Side-chain replacements in a nanobody against a Mesorhizobium Hpt domain protein

The target was an Hpt domain-containing protein from Mesorhizobium. Its site was a mostly helical surface, and the binder was a 114-residue nanobody, numbered sequentially along its chain. All structures and binding outcomes were computed, and none was measured experimentally.

Target sequence: MISDPWNQIRKRFVERCRGDLHRLRESRSSGAYRDSAETLSVLVAIAHSLAGAGGTLGFPEISSRAVELESLLIEGKIDDRTSAALDQLIQAVETVSDRSD

Starting nanobody: QVQLVESGGGLVQAGGSLRLSCAASGSSFSIFAVGWYRQAPGKQRELVAAIISDGSTAYADSVKGRFTLSRDNAKNTVYLQMNSLKPEDTAVYYCNVGQRKDYWGQGTQVTVSS

This is the structural model for those sequences.
């Protein structure tokens, strides 16, 4: 039901995923998080937010991919594993963002 | 395992206010999401409000505009501010982690008199 508070939050999360997808794709394309503490911090914040909200709202794929990316970024492991983790998070967010419901 | 403890209930006149607390016990656990539920005698437990880690909130139509959720991450506590209370808000109020339904605490009684 639209009045169910969890469904209301879930709908807004899906809408937010569309914005986050754009930001994640820009980060992946530019690679600036490798060279800029400010850009890295933004990417960490996105991953952290998606990890928490995704798990709560029934999007475990987003949550697990976001946790993996956040862990690598915080540990300073900025290499091919980080790029792969970002690609997997992008794919998980794409799946949710492309749904019309 | 996270245990949530409800508090802050009581007797209040219609039109009054109460603030309920939902506190996590246990070391270093962060509350990612909390749902507030209520159950009046002879009725099913109903979800009235929800909040997630990024501060996003949502409310059942019956309480929208009167109830406000907030969170204090430093205290691992979620607050439910209930204003303009009505007798039909009388219930035992429960909080729970996310959408979990396999555990419920004692709850906190809210009684609104006319």
């Amino acid at each position: 039901m639209i009045s169910d508070p969890w469904n209301q939050i879930r709908k807004r999360f899906v809408e937010r995923c569309r914005g986050d997808l754009h930001r994640l794709r820009e980060s992946r394309s530019s690679g600036a998080y490798r060279d800029s503490a400010e850009t890295l911090s933004v990417l960490v914040a996105i991953a952290h937010s998606l990890a928490g909200a995704g798990g709560t709202l029934g999007f475990p794929e987003i949550s697990s991919r976001a946790v993996e990316l956040e862990s690598l970024l915080i540990e300073g492991k900025i290499d091919d594993r980080t790029s792969a983790a970002l690609d997997q998070l992008i794919q998980a967010v794409e799946t949710v963002s492309d749904r019309s419901d | 395992q996270v245990q949530l403890v409800e508090s802050g209930g009581g007797l209040v006149q219609a039109g009054g206010s109460l603030r309920l607390s939902c506190a996590a016990s246990g070391s270093s656990f962060s509350i990612f999401a909390v749902g507030w539920y209520r159950q009046a005698p002879g009725k099913q437990r109903e979800l009235v409000a929800a909040i997630i880690s990024d501060g996003s909130t949502a409310y059942a139509d019956s309480v929208k505009g009167r109830f406000t959720l907030s969170r204090d991450n430093a205290k691992n506590t979620v607050y439910l501010q209930m204003n303009s209370l009505k007798p039909e808000d009388t219930a035992v109020y429960y909080c729970n982690v996310g959408q979990r339904k396999d555990y419920w605490g004692q709850g906190t009684q809210v009684t609104v008199s006319s």

Initially, the nanobody's CDR2 lay against target P5, Q8, I9, R12, R16 and L57, while CDR1, CDR3 and framework residues gathered around target W6 and T56. All replacements were made in the nanobody.

Binding was evaluated for F32->Q + T57->S, which helped in the prediction. In CDR1, Q32 gave up phenylalanine's packing on target G52 and only grazed T56. In CDR2, S57 kept the backbone hydrogen bond to target R12, and framework L47 gained packing on target D4. These contacts did not clearly explain the gain. Both replacements were carried forward.

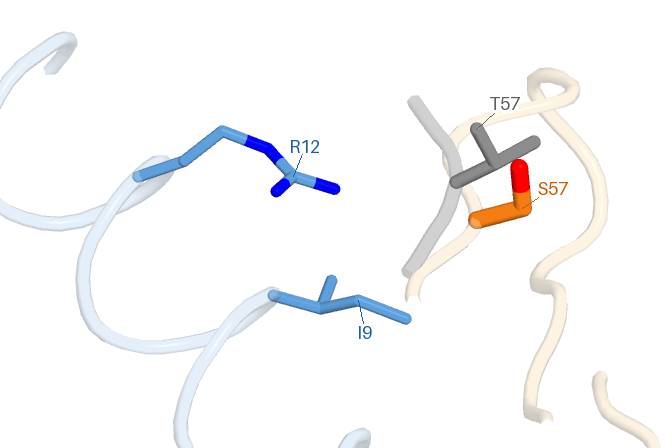
T57->S near target I9 and R12, with the old side chain gray, the new one orange and target residues blue. Only one of the repeated predictions is pictured each time, with dashes for its possible hydrogen bonds; only those that persist from model to model count as bonds in the text.

With I51->L + Y59->D + G98->R in place, predicted binding was weaker than for the best design so far. The CDR2 replacements preserved their contacts. In CDR3, R98 only brushed target W6 and T56, while neighboring Q99 lost its packing on target W6 and hydrogen bond to R10, possibly through crowding.

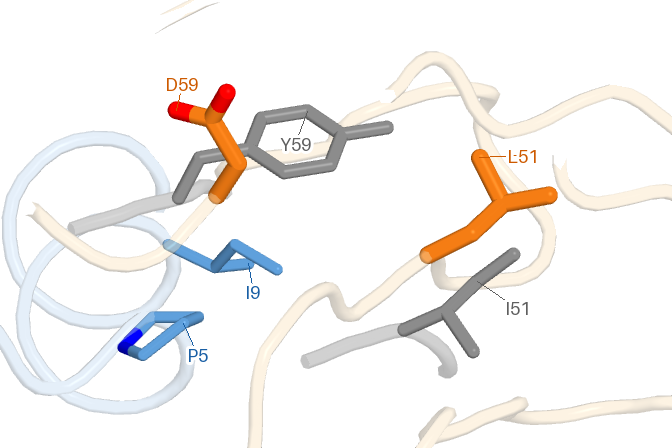
Y59->D and I51->L near target P5 and I9.

The S57->T + Q99->G mutant was predicted to bind far more weakly. Glycine removed the side chain that had engaged target W6 and R10, but no reliable pose emerged to confirm a cause.

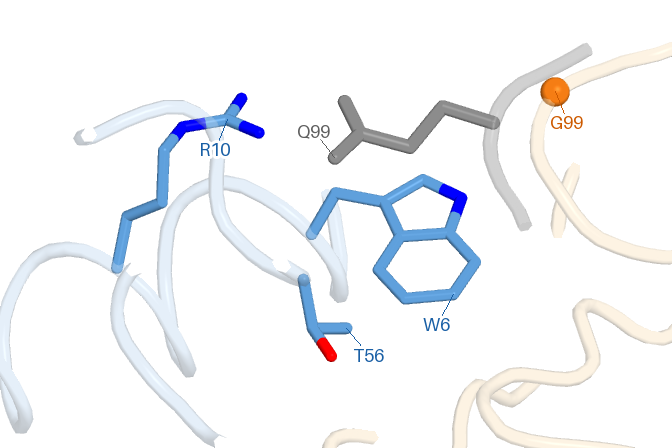
Q99->G laid onto the earlier pose, with target W6, R10 and T56.

A33->G + S56->F hurt predicted binding. F56 in CDR2 packed on target I9, R12 and R16, where serine had only grazed I9, but G33 in CDR1 lost alanine's packing on target W6. The added aromatic contact brought no net benefit.

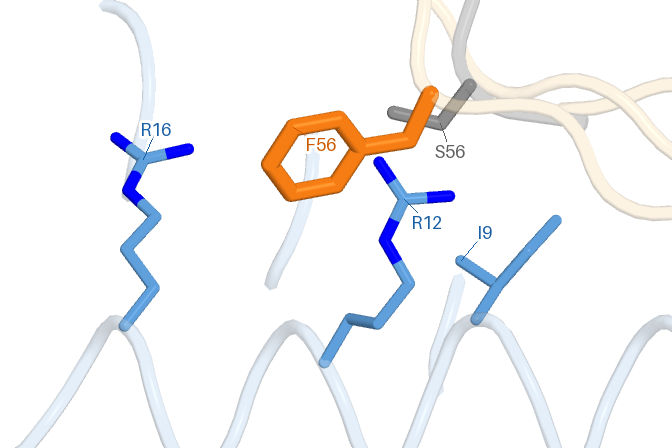
S56->F beside target I9, R12 and R16.

With G35->S + A58->S + G98->W, modelled binding was far weaker, and no dependable pose was found. Both glycines had lain near target W6, and A58 in CDR2 had packed on target P5, Q8 and I9. Added bulk or polarity may have disturbed these close approaches.

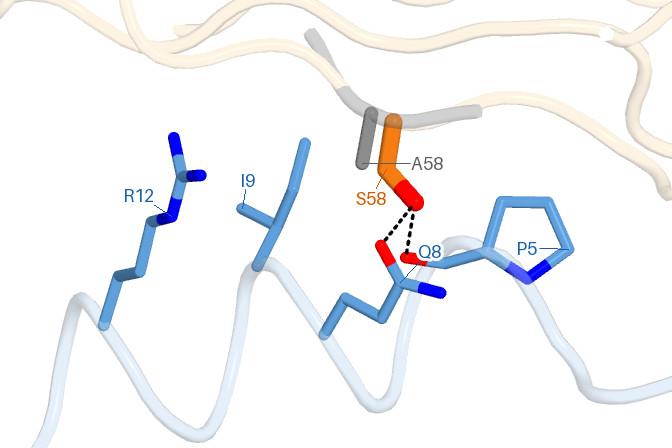
A58->S beside target P5, Q8, I9 and R12.

The S56->A + A58->K mutant was also expected to bind far more weakly, and could not be placed reliably. Serine had offered little contact to lose, whereas a long, charged lysine plausibly fitted poorly where alanine had met target P5 and I9.

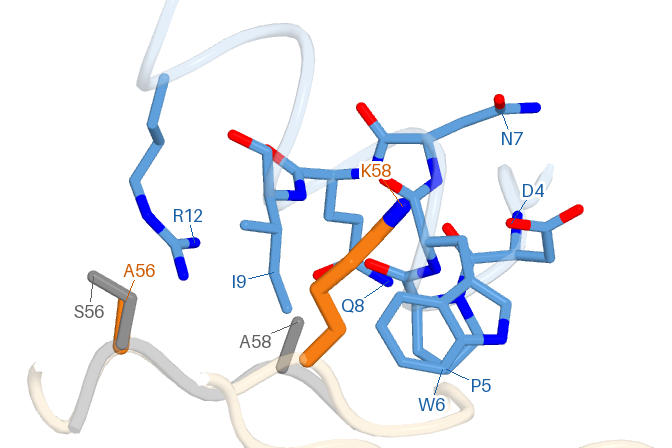
A58->K and S56->A laid onto the earlier pose, with target P5, Q8, I9 and R12.

Evaluation of S56->G + Y59->F showed that it hurt predicted binding. F59 retained the backbone hydrogen bond to target Q8, G56 made only faint contact, and nearby CDR2 residues gained hydrogen bonds to target R12, R16 and S49. The contacts did not account for the decline.

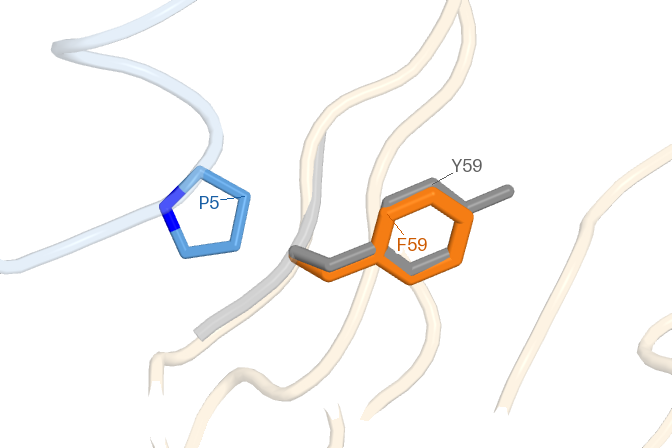
Y59->F near target P5.

With S57->Y + A58->Y, computed binding was far weaker, and the pose was unresolved. Two large rings replaced small residues lying against the helix bearing target Q8, I9 and R12. Every mutant altering A58 had fared this badly, suggesting a need for alanine, although none changed it alone.

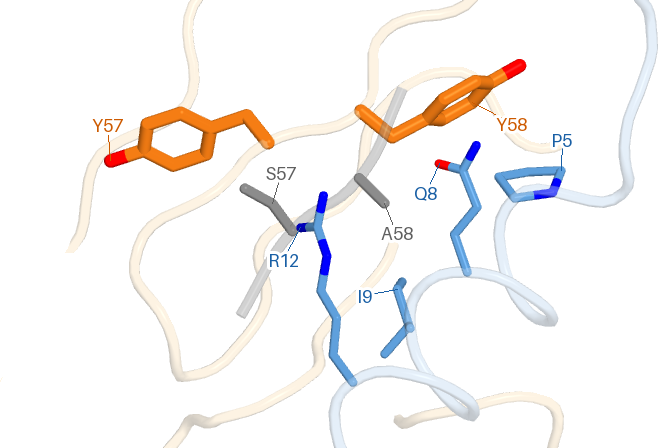
A58->Y and S57->Y beside target P5, Q8, I9 and R12.

The I52->Y + S56->Y mutant and the best design so far were predicted to bind about equally. Y52 in CDR2 kept packing on target I9 and L57 and exchanged T56 for R12 and A53, while Y56 covered target Q8, I9 and R12. Losing the S57 hydrogen bond and some L47 and A58 packing may have offset this. Neither tyrosine was retained.

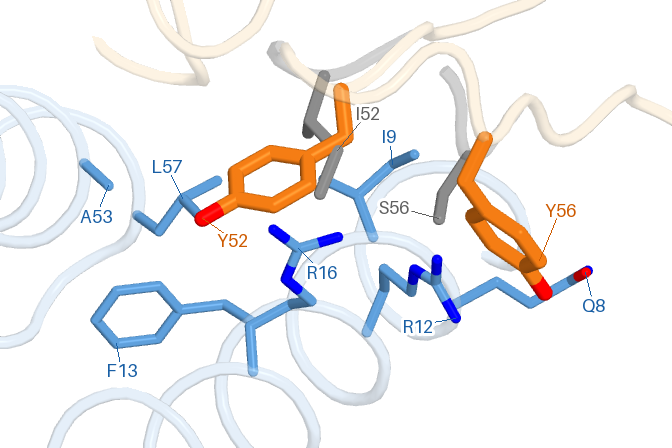
I52->Y and S56->Y near target I9, R12, A53 and L57, with the old binder laid onto the new pose.

I31->R + A33->G helped predicted binding. In CDR1, isoleucine had made no stable contact, whereas R31 packed on target H48 and formed a salt bridge with E70. G33 exchanged packing on target W6 for a backbone hydrogen bond to T56, and S56 gained a hydrogen bond to target R12. Charge pairing and a closer backbone approach may both have contributed. Both replacements were carried forward.

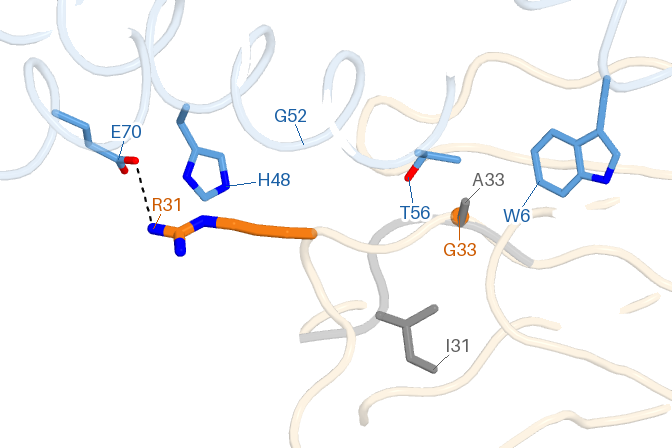
I31->R and A33->G near target W6, H48, T56 and E70, with the old binder laid onto the new pose.

With I52->L + G98->R, expected binding was weaker than for the best design so far. L52 gained target A53 but lost L57. R98 packed on target W6 and T56, but brought its positive charge near target R10. As in the earlier R98 mutant, Q99 lost its contacts, suggesting competition between the two long side chains.

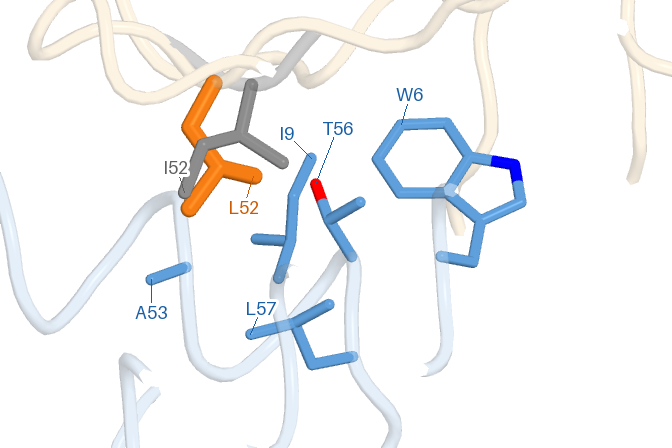
I52->L among target W6, I9, A53, T56 and L57.

The R31->T + Q99->L mutant bound more weakly in the model. Threonine could not maintain the salt bridge to target E70. Leucine still packed on target W6 but lost glutamine's hydrogen bonds to R10 and the T56 backbone. Either polar loss could have mattered.

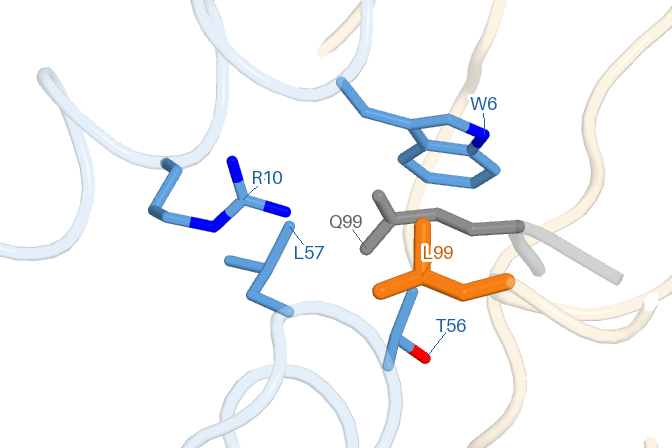
Q99->L beside target W6, R10, T56 and L57.

Binding was evaluated for S56->D + G98->K + Q99->G, which was predicted to help. D56 turned a hydrogen bond with target R12 into a salt bridge. K98 packed on target W6 and T56 despite the nearby positive R10, while G99 made no lasting contact. Nanobody D54 gained a hydrogen bond to target S49, and framework Y37 lost one to target W6. Lysine may have taken over glutamine's packing, which would explain why G99 was tolerated here but not earlier. All three replacements were carried forward.

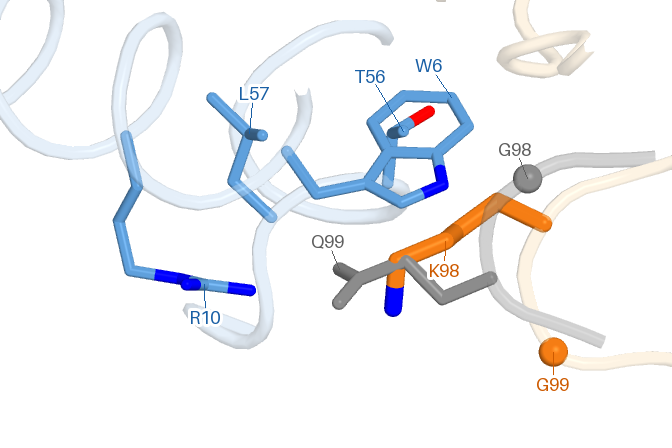
G98->K and Q99->G near target W6, R10, T56 and L57.

With F29->L + R31->I + I52->L, predicted binding was weaker than for this new best design. Position 29 in CDR1 remained uninvolved, and L52 reproduced isoleucine's contacts. I31 packed on target H48, but the salt bridge to E70 disappeared, a plausible cause alongside D54's lost bond to target S49.

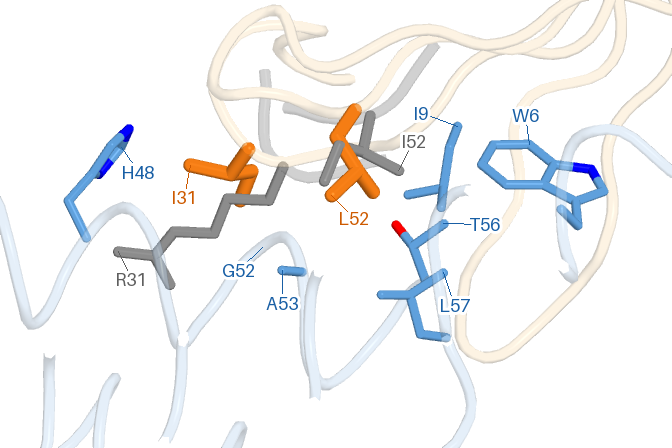
I52->L and R31->I near target I9, H48, A53, T56 and L57.

The G33->A + S53->W mutant was computed to bind far more weakly. In CDR2, W53 replaced a marginal contact with packing on target G52, A53 and L57 and a hydrogen bond to the S49 backbone. However, nanobody A33 traded the backbone bond to target T56 for packing, I52 lost target L57, and D54 lost target S49. The indole may have displaced better contacts.

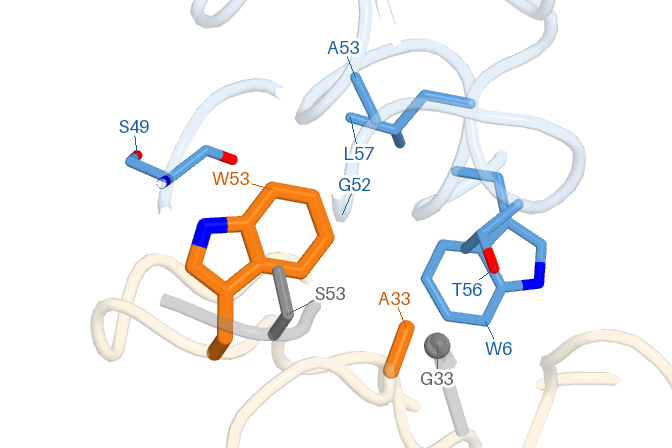
S53->W and G33->A beside target W6, S49, G52, A53, T56 and L57.

V34->I + I51->F + D54->G badly hurt predicted binding and left no trustworthy pose. Glycine removed the carboxylate that had engaged target R16 and S49. V34 in CDR1 and I51 had made little target contact, so enlarging them may instead have disturbed the nanobody's own packing.

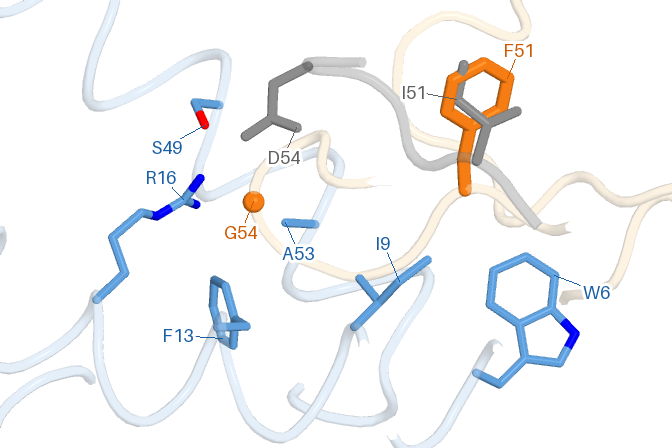
D54->G and I51->F laid onto the earlier pose, with target W6, I9, R16 and S49.

With R31->S + V34->A + I52->V, modelled binding was weaker. Serine lost the salt bridge to target E70, the shorter V52 no longer packed on target A53, and A34 remained peripheral. All three mutants removing R31 had declined, though each carried other replacements.

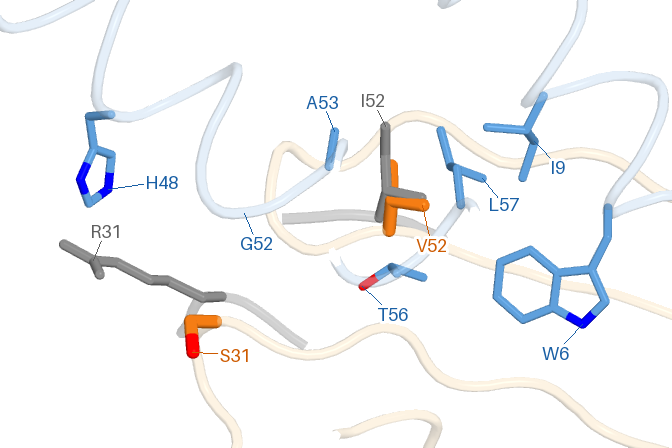
I52->V and R31->S near target I9, H48, A53, T56 and L57.

The best design overall carried I31->R + F32->Q + A33->G + S56->D + T57->S + G98->K + Q99->G. It was predicted to bind far better than the starting nanobody, with moderate confidence in its interface.

Final nanobody: QVQLVESGGGLVQAGGSLRLSCAASGSSFSRQGVGWYRQAPGKQRELVAAIISDGDSAYADSVKGRFTLSRDNAKNTVYLQMNSLKPEDTAVYYCNVKGRKDYWGQGTQVTVSS

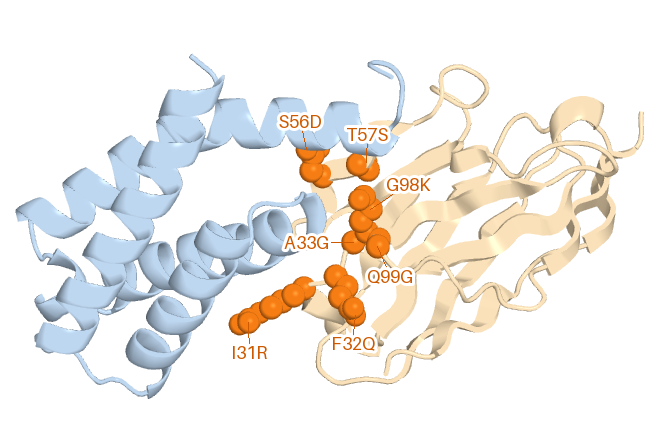
The final complex, with the target pale blue, the binder pale orange and side chains differing from the start as orange spheres.

No replacement was tested alone, so individual preferences remained inferences. The predictions favored complementary charges around a nonpolar center: binder R31 against target E70, and binder D54 and D56 against target R16 and R12. At the center, they favored binder I52 on target I9, A53, T56 and L57, with binder L47, A50 and K98 covering target W6, and K98 paired with glycine at 99. Small binder residues suited the close approaches, with G33 at target T56, S57 at target R12 and A58 at target P5, Q8 and I9, while the Y59 backbone bonded to target Q8. They disfavored mutants that removed the salt bridges, replaced A58, put arginine at 98 beside Q99, or introduced bulky aromatics at binder positions 51, 53, 57 or 98.